A phenylalanine on a strand near the end of the target's chain offers its ring to two loops of the starting nanobody, CDR2 and CDR3. The target is a bacterial cupin domain-containing protein. All structures and binding outcomes here are computed, and none is measured.

Target: MKSTQVRNINSIEAQTTNRGNGNVYHVKPACTSDLLKKCTASFVELEPGNTAYGYHYHETNEEIFYIISGSGTVETINGDVPIKTGDILSFPTGKGGAHVVKNTSATENLIYLDFGTKSEIDIAHLPKVNQIMVVSESTFGVFDDSKIDK

Starting binder: QVQLVETGGGLVQAGGSLRLSCAASGRTIIAKTVAWFRQAPGTEREFVALINPARDTQYADSVKGRFVISRDNDKNMAYLQMNSLKSEDTAIYYCGAKRFYFHEVGRSKYDYDYWGQGTQVTVSS

Computed backbone of the complex, before any changes:
Amino acid sequence: MKSTQVRNINSIEAQTTNRGNGNVYHVKPACTSDLLKKCTASFVELEPGNTAYGYHYHETNEEIFYIISGSGTVETINGDVPIKTGDILSFPTGKGGAHVVKNTSATENLIYLDFGTKSEIDIAHLPKVNQIMVVSESTFGVFDDSKIDK
Amino acid sequence: QVQLVETGGGLVQAGGSLRLSCAASGRTIIAKTVAWFRQAPGTEREFVALINPARDTQYADSVKGRFVISRDNDKNMAYLQMNSLKSEDTAIYYCGAKRFYFHEVGRSKYDYDYWGQGTQVTVSS
């Protein structure tokens, strides 16, 4: 039987992803992945100079970040926006919600809650690397955006 | 529905190597995260390694640098190369598979929808 989970950020084992070039982030899932069908959450920690997930937007899934501690910058379609403890960031679907968070401080870690929706299928766009990622139950692919009819 | 079958277990001397295979059938694992977990007598099933569809990998600290997970989507297979084996690596090794989501990782046994029946690895001194 699935039931309420309570976790403390300091008790969750962090899982590091390193994609090179400062795209290094530590992820702490808020719950087991099978608990929730419609949404997901994790805590993300960035050391100075690091970014998480790269500049991207989703066609289906929406995201909300809450800055727990530290400071940094979020790059958006309208330019860079400074962020700090207590800020809430809301990312709609489509290119107007494109973003990447970077820890632009010199000395302290940036920690935020990464909340997002789950869907049966989603297309994530990574414009700076000219890629599109398709994700579903049966299908996964990363495609060169230049090969998509426009 | 995915069926998983592990092979490649056996008896090996400490310092030796084994390669475990996880054969999937029914459906392709191309969109699945595949993981290895292990269970020694009197313990809970513990995470060993995972590989997602984008080929990102994660390892338990106890095996990092010694074990290598890989996948061959054309053959519908995943593998665990185990080097420098120690007596504490003795366990039943299980292959698991789950759907991939962009922000998820999959280090919990409760994240996995499909499991094999396991293969015994015994490391003698």
């Amino acid at each position: 039987m699935k039931s309420t989970q309570v976790r403390n950020i300091n008790s969750i084992e962090a899982q590091t992803t390193n994609r090179g070039n400062g795209n290094v982030y530590h992820v702490k899932p808020a719950c087991t992945s099978d608990l929730l069908k419609k949404c997901t959450a994790s805590f993300v920690e960035l050391e100075p100079g690091n970014t998480a997930y790269g500049y991207h937007y989703h066609e289906t899934n929406e995201e909300i970040f809450y800055i727990i501690s530290g400071s940094g910058t979020v790059e958006t379609i309208n330019g860079d926006v400074p962020i700090k403890t207590g800020d809430i960031l809301s990312f709609p679907t489509g290119k107007g919600g494109a973003h990447v968070v970077k820890n632009t401080s010199a000395t302290e870690n940036l920690i935020y809650l990464d909340f997002g929706t789950k869907s049966e299928i989603d297309i994530a766009h990574l414009p700076k690397v000219n890629q599109i990622m398709v994700v579903s139950e049966s299908t996964f692919g990363v495609f060169d955006d230049s090969k998509i009819d426009k | 529905q995915v069926q998983l079958v592990e092979t490649g277990g056996g008896l090996v001397q400490a310092g030796g190597s084994l390669r475990l295979s996880c054969a999937a059938s029914g459906r392709t694992i191309i969109a699945k995260t595949v993981a290895w977990f292990r269970q020694a007598p009197g313990t809970e099933r513990e995470f060993v390694a995972l590989i997602n569809p984008a080929r990102d990998t994660q390892y338990a600290d106890s095996v990092k640098g010694r074990f290598v997970i890989s996948r061959d989507n054309d053959k519908n297979m995943a593998y665990l190369q185990m080097n420098s084996l120690k007596s504490e690596d003795t366990a039943i090794y299980y292959c698991g598979a789950k759907r991939f989501y962009f922000h998820e990782v999959g280090r919990s046994k409760y994240d996995y929808d499909y499991w094999g029946q396991g293969t015994q690895v015994t490391v003698s001194s």

Numbering runs sequentially along each chain, not by an antibody scheme, making that phenylalanine Phe140. Each design is built on and compared with the reference, the best design so far, initially the starting binder.

## Design 1: positions 53 and 102

Pro53 to Val with Phe102 to Leu is likely, relative to the reference, detrimental to binding. Val53 still meets target Phe140, but neighbouring Ala54 no longer does. Phe102 lies against target Tyr53, His56, His58 and Met133, whereas leucine keeps only Met133. Either edit could be responsible.

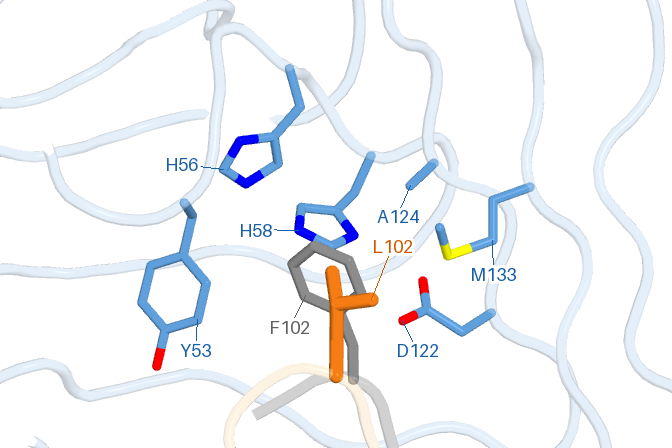
Phe102 to Leu, old side chain gray and new orange, with target residues including Tyr53, His58 and Met133 in blue. Dashes in these pictures mark polar contacts in a single prediction; the text counts only contacts that most of the models share.

## Design 2: positions 58 and 102

Carrying Gln58 to Glu and Phe102 to Lys, the binder is predicted to bind worse. Position 58 loses its hydrogen bond to the target's Thr16 backbone. Lys102 trades aromatic packing for salt bridges with target Glu63 and Asp114, which may not repay the cost of burying a charge.

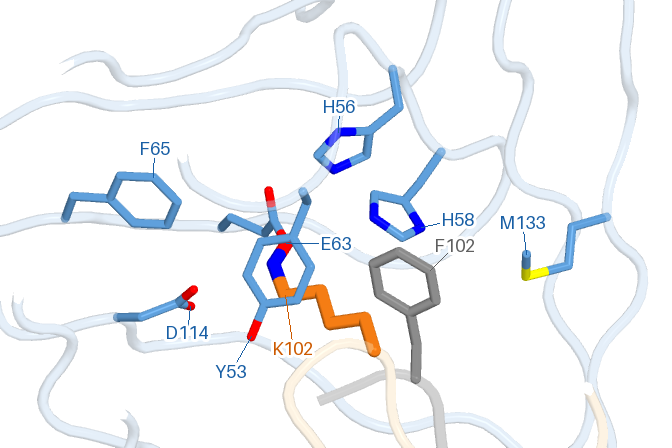
Phe102 to Lys near target His58, Glu63 and Asp114.

## Design 3: positions 31 and 102

Bottom line on Ala31 to Arg with Phe102 to Val: poorer predicted binding. Position 31 leaves target Ser138 and Thr139 for Val135 through Glu137, and bonds to the Glu120 backbone in place of binder Arg99. The short Val102 only grazes target Tyr53 and Met133, probably leaving its pocket underfilled.

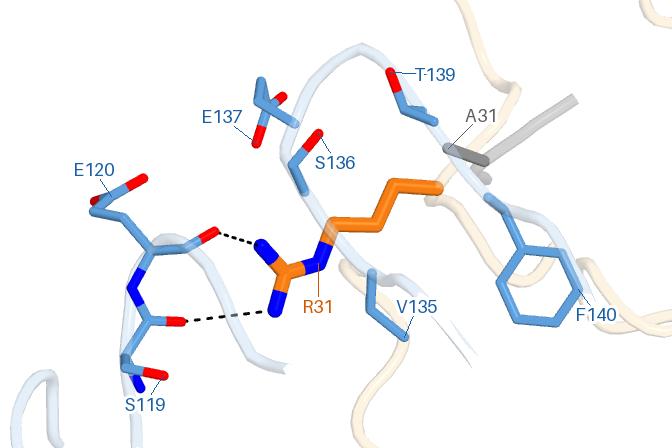
Ala31 to Arg near target Glu120, Val135 and Glu137.

## Design 4: positions 99 and 108

Arg99 to Val with Ser108 to Gly is likely neutral for binding. Valine gives up a salt bridge with target Glu137 and hydrogen bonds to the Ser119 and Glu120 backbone, while Gly108 merely brushes target Gln15. Arginine's polar contacts may be worth little over contacts with water, or new packing elsewhere may compensate.

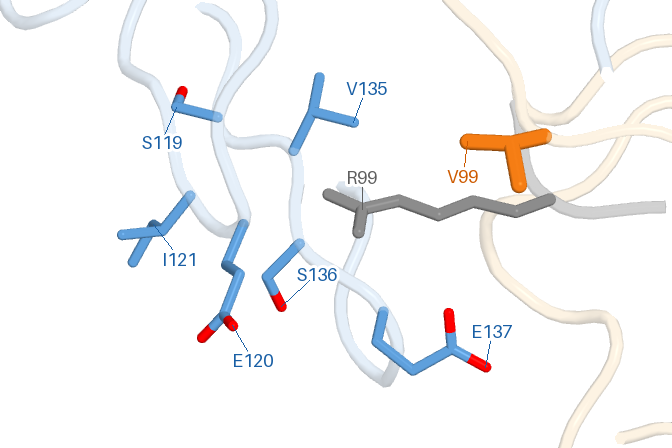
Arg99 to Val beside target Ser119, Glu120 and Glu137.

## Design 5: positions 100 and 111

With Phe100 to Leu and Asp111 to Asn, the binder is expected to bind worse. Leucine retains the ring's target partners, Val135 and Phe140. Position 111 goes from resting on target Ser33 to hydrogen bonding with it and Gln15. These contacts do not explain the decline, although leucine offers less surface than a ring.

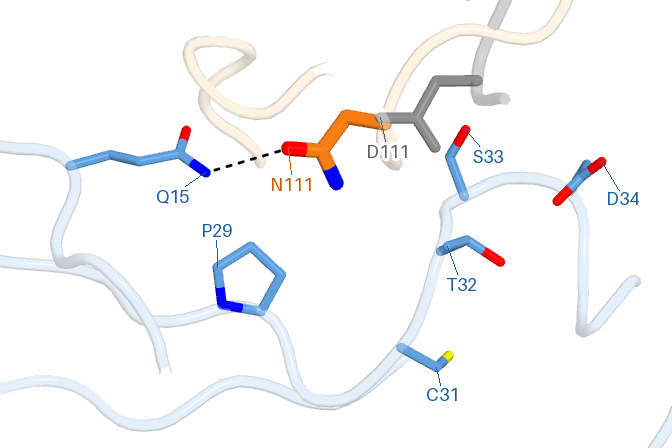
Asp111 to Asn near target Gln15 and Ser33.

## Design 6: positions 54 and 105

The prediction for Ala54 to Leu with Val105 to His: improved binding. Leu54 keeps target Phe140 and also reaches Met133, plausibly burying more hydrophobic surface. His105 sits against target Gln15, as valine does, and binder Gln58 joins it there. Neither edit is isolated, and both carry forward in the new reference.

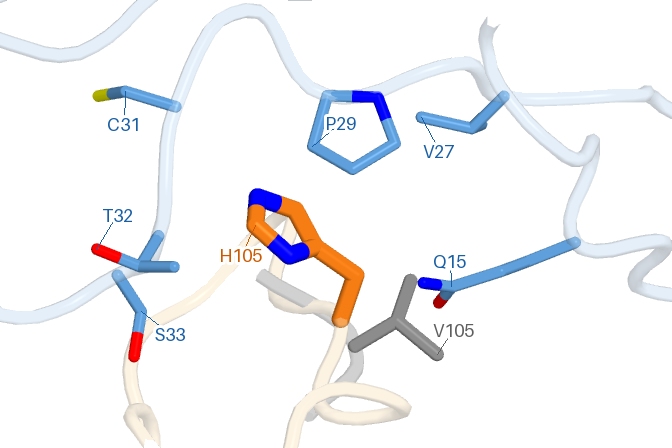
Val105 to His near target Gln15, Pro29 and Ser33.

## Design 7: positions 108 and 110

Ser108 to Asp with Tyr110 to His is likely neutral relative to the reference. Both original residues skim target Thr32, as His110 still does. Asp108 gains a salt bridge with target Arg7, perhaps too exposed to water to help. As with any tie, the reference stays.

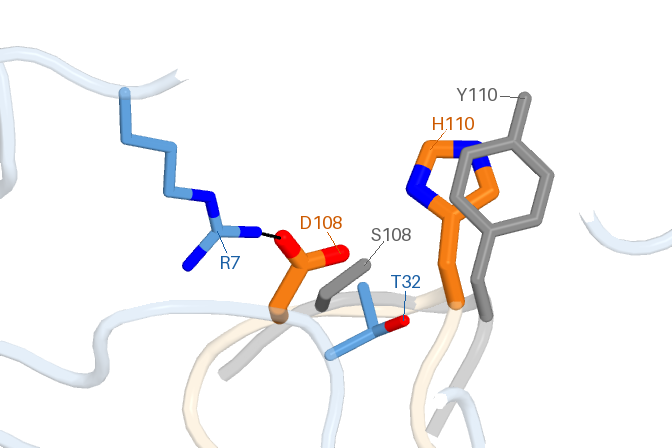
Ser108 to Asp and Tyr110 to His with target Arg7 and Thr32.

## Design 8: positions 31 and 98

Carrying Ala31 to Gln and Lys98 to Ser, the binder is predicted to bind far worse. Gln31 exchanges packing against target Ser138 and Thr139 for a hydrogen bond to the Glu137 backbone, and binder Lys32 loses both its hydrogen bond and its salt bridge to Glu137. Position 98 hardly meets target Ser33 either way, so any effect there may come through loop shape.

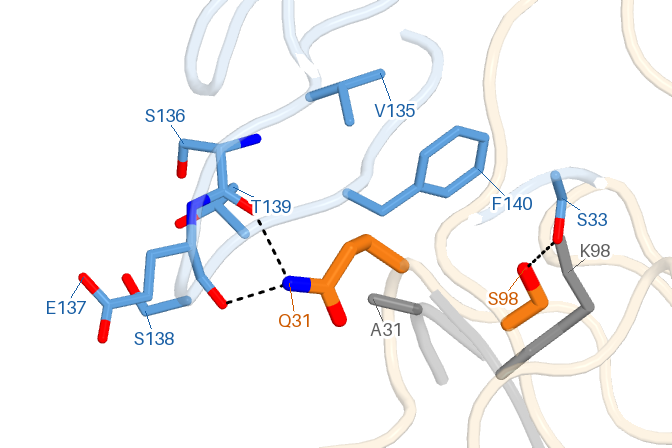
Ala31 to Gln and Lys98 to Ser with target Ser33, Glu137, Ser138 and Thr139.

## Design 9: position 32

Bottom line on Lys32 to Tyr: poorer computed binding. Tyrosine hydrogen bonds to target Glu137 but cannot replace the salt bridge, and binder Ala31 comes away from target Ser138 and Thr139. This single edit suggests that lysine both complements the acid and helps seat CDR1.

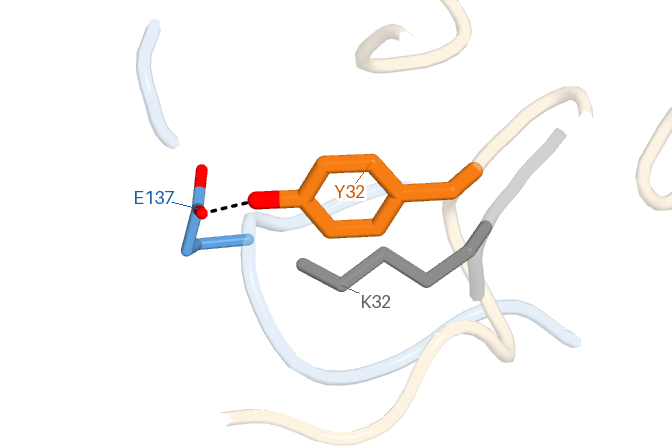
Lys32 to Tyr beside target Glu137.

## Design 10: position 100

Phe100 to Trp is likely neutral for binding. The larger ring keeps target Val135 and Phe140 and adds Met133. The site appears to have room for it without rewarding the extra bulk.

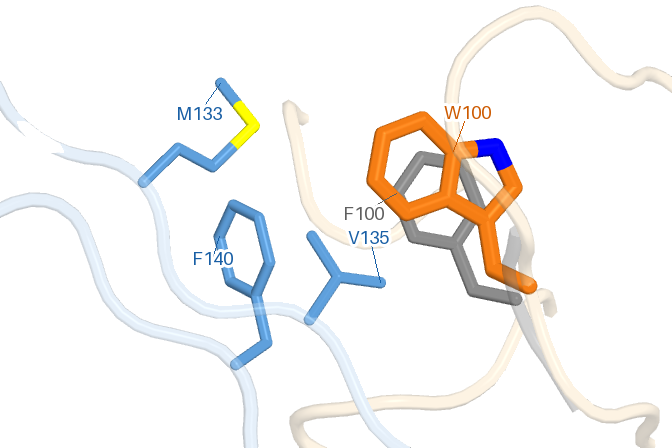
Phe100 to Trp with target Met133, Val135 and Phe140.

## Design 11: positions 53 and 106

With Pro53 to Gly and Gly106 to Asn, the modelled binder binds worse. Glycine nearly loses proline's contact with target Phe140 and probably loosens CDR2. Position 106, previously just within reach of target Gln15, gains a backbone hydrogen bond to it, while binder Gln58 loses its packing there. The two effects cannot be separated.

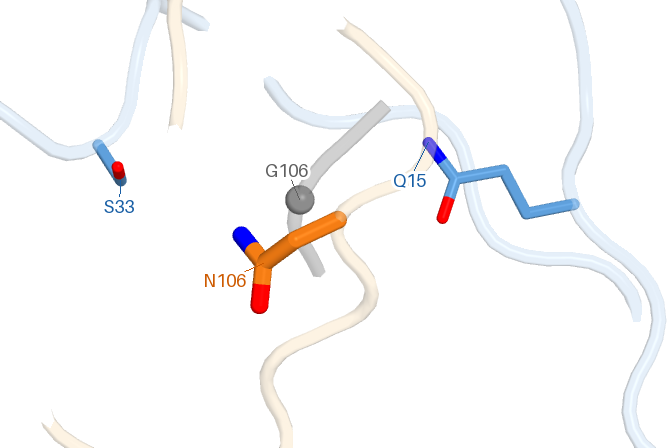
Gly106 to Asn near target Gln15 and Ser33.

## Design 12: position 57

The prediction for Thr57 to Gln: binding unaffected. This CDR2 threonine only grazes target Thr16, and glutamine finds no lasting partner, so little seems to be at stake.

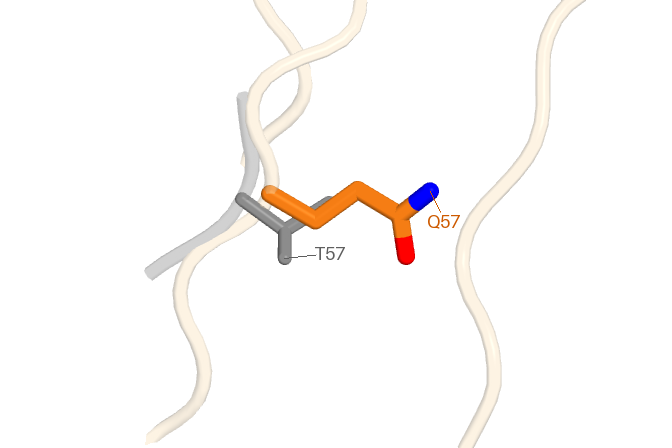
Thr57 to Gln, with no target residue close enough to draw.

## Design 13: position 114

Tyr114 to Arg, at the end of CDR3, is likely neutral. A faint contact with target Glu137 disappears. Binder Lys32 loses its hydrogen bond to that residue's backbone but keeps the salt bridge, suggesting that the charge pair matters more.

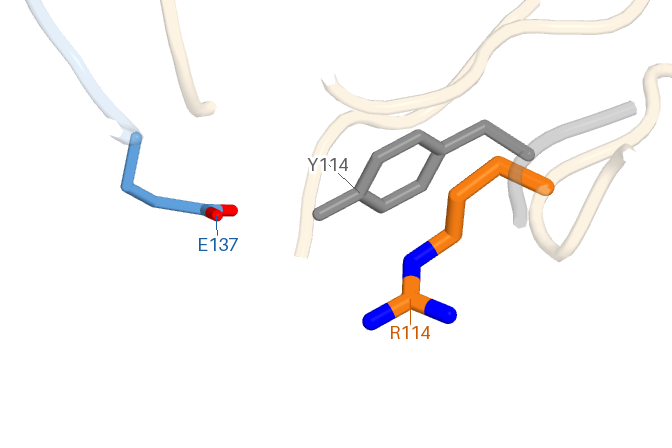
Tyr114 to Arg with target Glu137.

## Design 14: positions 31 and 102

Carrying Ala31 to Ser and Phe102 to Leu, the binder is predicted to bind like the reference. The small serine preserves packing against target Ser138 and Thr139 and adds a hydrogen bond to the Glu137 backbone. Leu102 loses target His56 and His58, keeps Met133 and gains Val135. Leucine is thus tolerated here: serine may offset a cost, or the decline in design 1 may owe more to Val53.

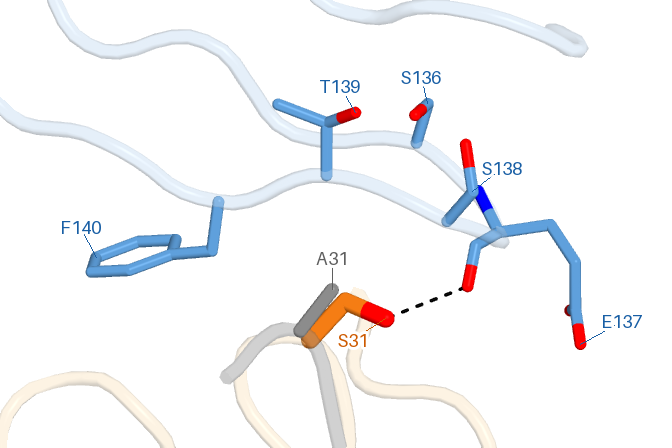
Ala31 to Ser beside target Glu137, Ser138 and Thr139.

## Design 15: position 108

Bottom line on Ser108 to Gly: predicted binding unaffected. Only a glancing contact with target Thr32 is lost, consistent with a position on the rim of the interface.

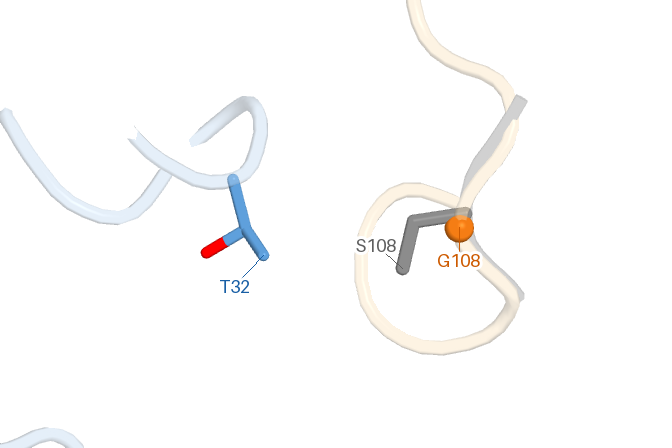
Ser108 to Gly near target Thr32.

## Design 16: positions 100 and 101

Phe100 to Tyr with Tyr101 to Trp is likely beneficial for binding. Tyr100 stays against target Val135 and Phe140. Trp101 extends from target Lys118 to Ser119, Asp122 and Val135, while binder Phe102 gains target Asp122, Ala124 and Val135. The broad indole plausibly makes CDR3 fit more snugly, but the credit belongs to the pair. Both edits enter the reference.

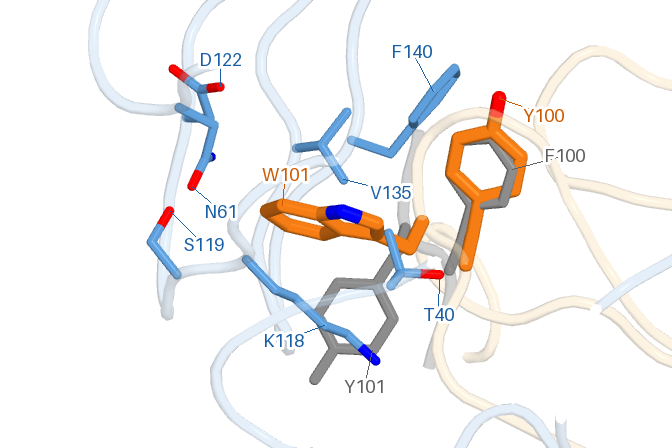
Phe100 to Tyr and Tyr101 to Trp with target Lys118, Asp122, Val135 and Phe140.

## Design 17: position 58

With Gln58 to Asn, the binder is expected to bind better. The shorter amide keeps both the packing against target Gln15 and the hydrogen bond to the Thr16 backbone, so local contacts do not explain the gain. Elsewhere, binder His103 gains a hydrogen bond to target Glu63, and binder His105 reaches target Ser33, hinting at a small shift in seating. The edit is kept.

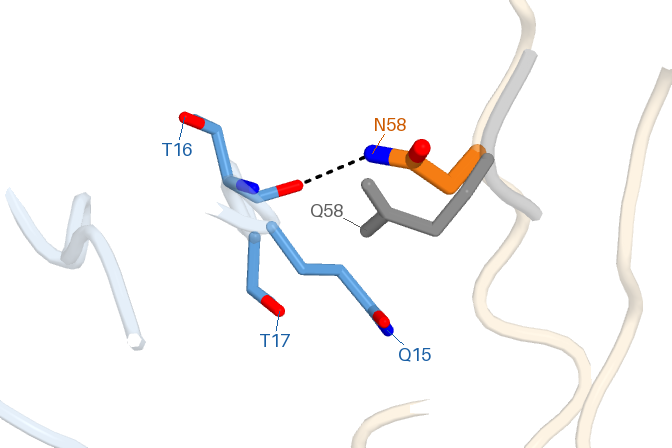
Gln58 to Asn beside target Gln15, Thr16 and Thr17.

## The final design

Design 17 is the best overall, combining Ala54 to Leu, Gln58 to Asn, Phe100 to Tyr, Tyr101 to Trp and Val105 to His. It is predicted to bind far better than the start, with moderate confidence in the modelled interface.

Final binder: QVQLVETGGGLVQAGGSLRLSCAASGRTIIAKTVAWFRQAPGTEREFVALINPLRDTNYADSVKGRFVISRDNDKNMAYLQMNSLKSEDTAIYYCGAKRYWFHEHGRSKYDYDYWGQGTQVTVSS

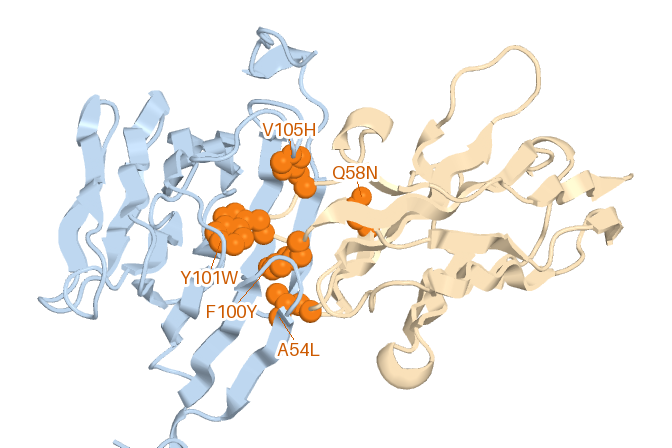
The final complex, with the target pale blue, the binder pale orange and the changed side chains as orange spheres.

## What this target wants

The predictions favor hydrophobic cover over target Met133, Val135 and Phe140. The binder supplies it with Pro53 and Leu54 in CDR2 and aromatic rings at 100 to 102 in CDR3. Around this core, they favor a small binder residue at 31, a positive Lys32 facing target Glu137, and a short neutral amide at 58 for the target's Thr16 backbone. Binder His105 lies against target Pro29 and Ser33. Binder Asp56 pairs with target Arg19, and binder His103 with target Glu63 and Asp114, though no edit tests either.

The predictions disfavor tyrosine in place of Lys32. On the weaker evidence of paired edits, they also discourage long side chains at 31, replacing Pro53 or Lys98, glutamate at 58, leucine at 100, and lysine or valine at 102. Edits at the binder's rim positions 57, 108, 110 and 114 leave predicted binding about the same, even when they add a salt bridge.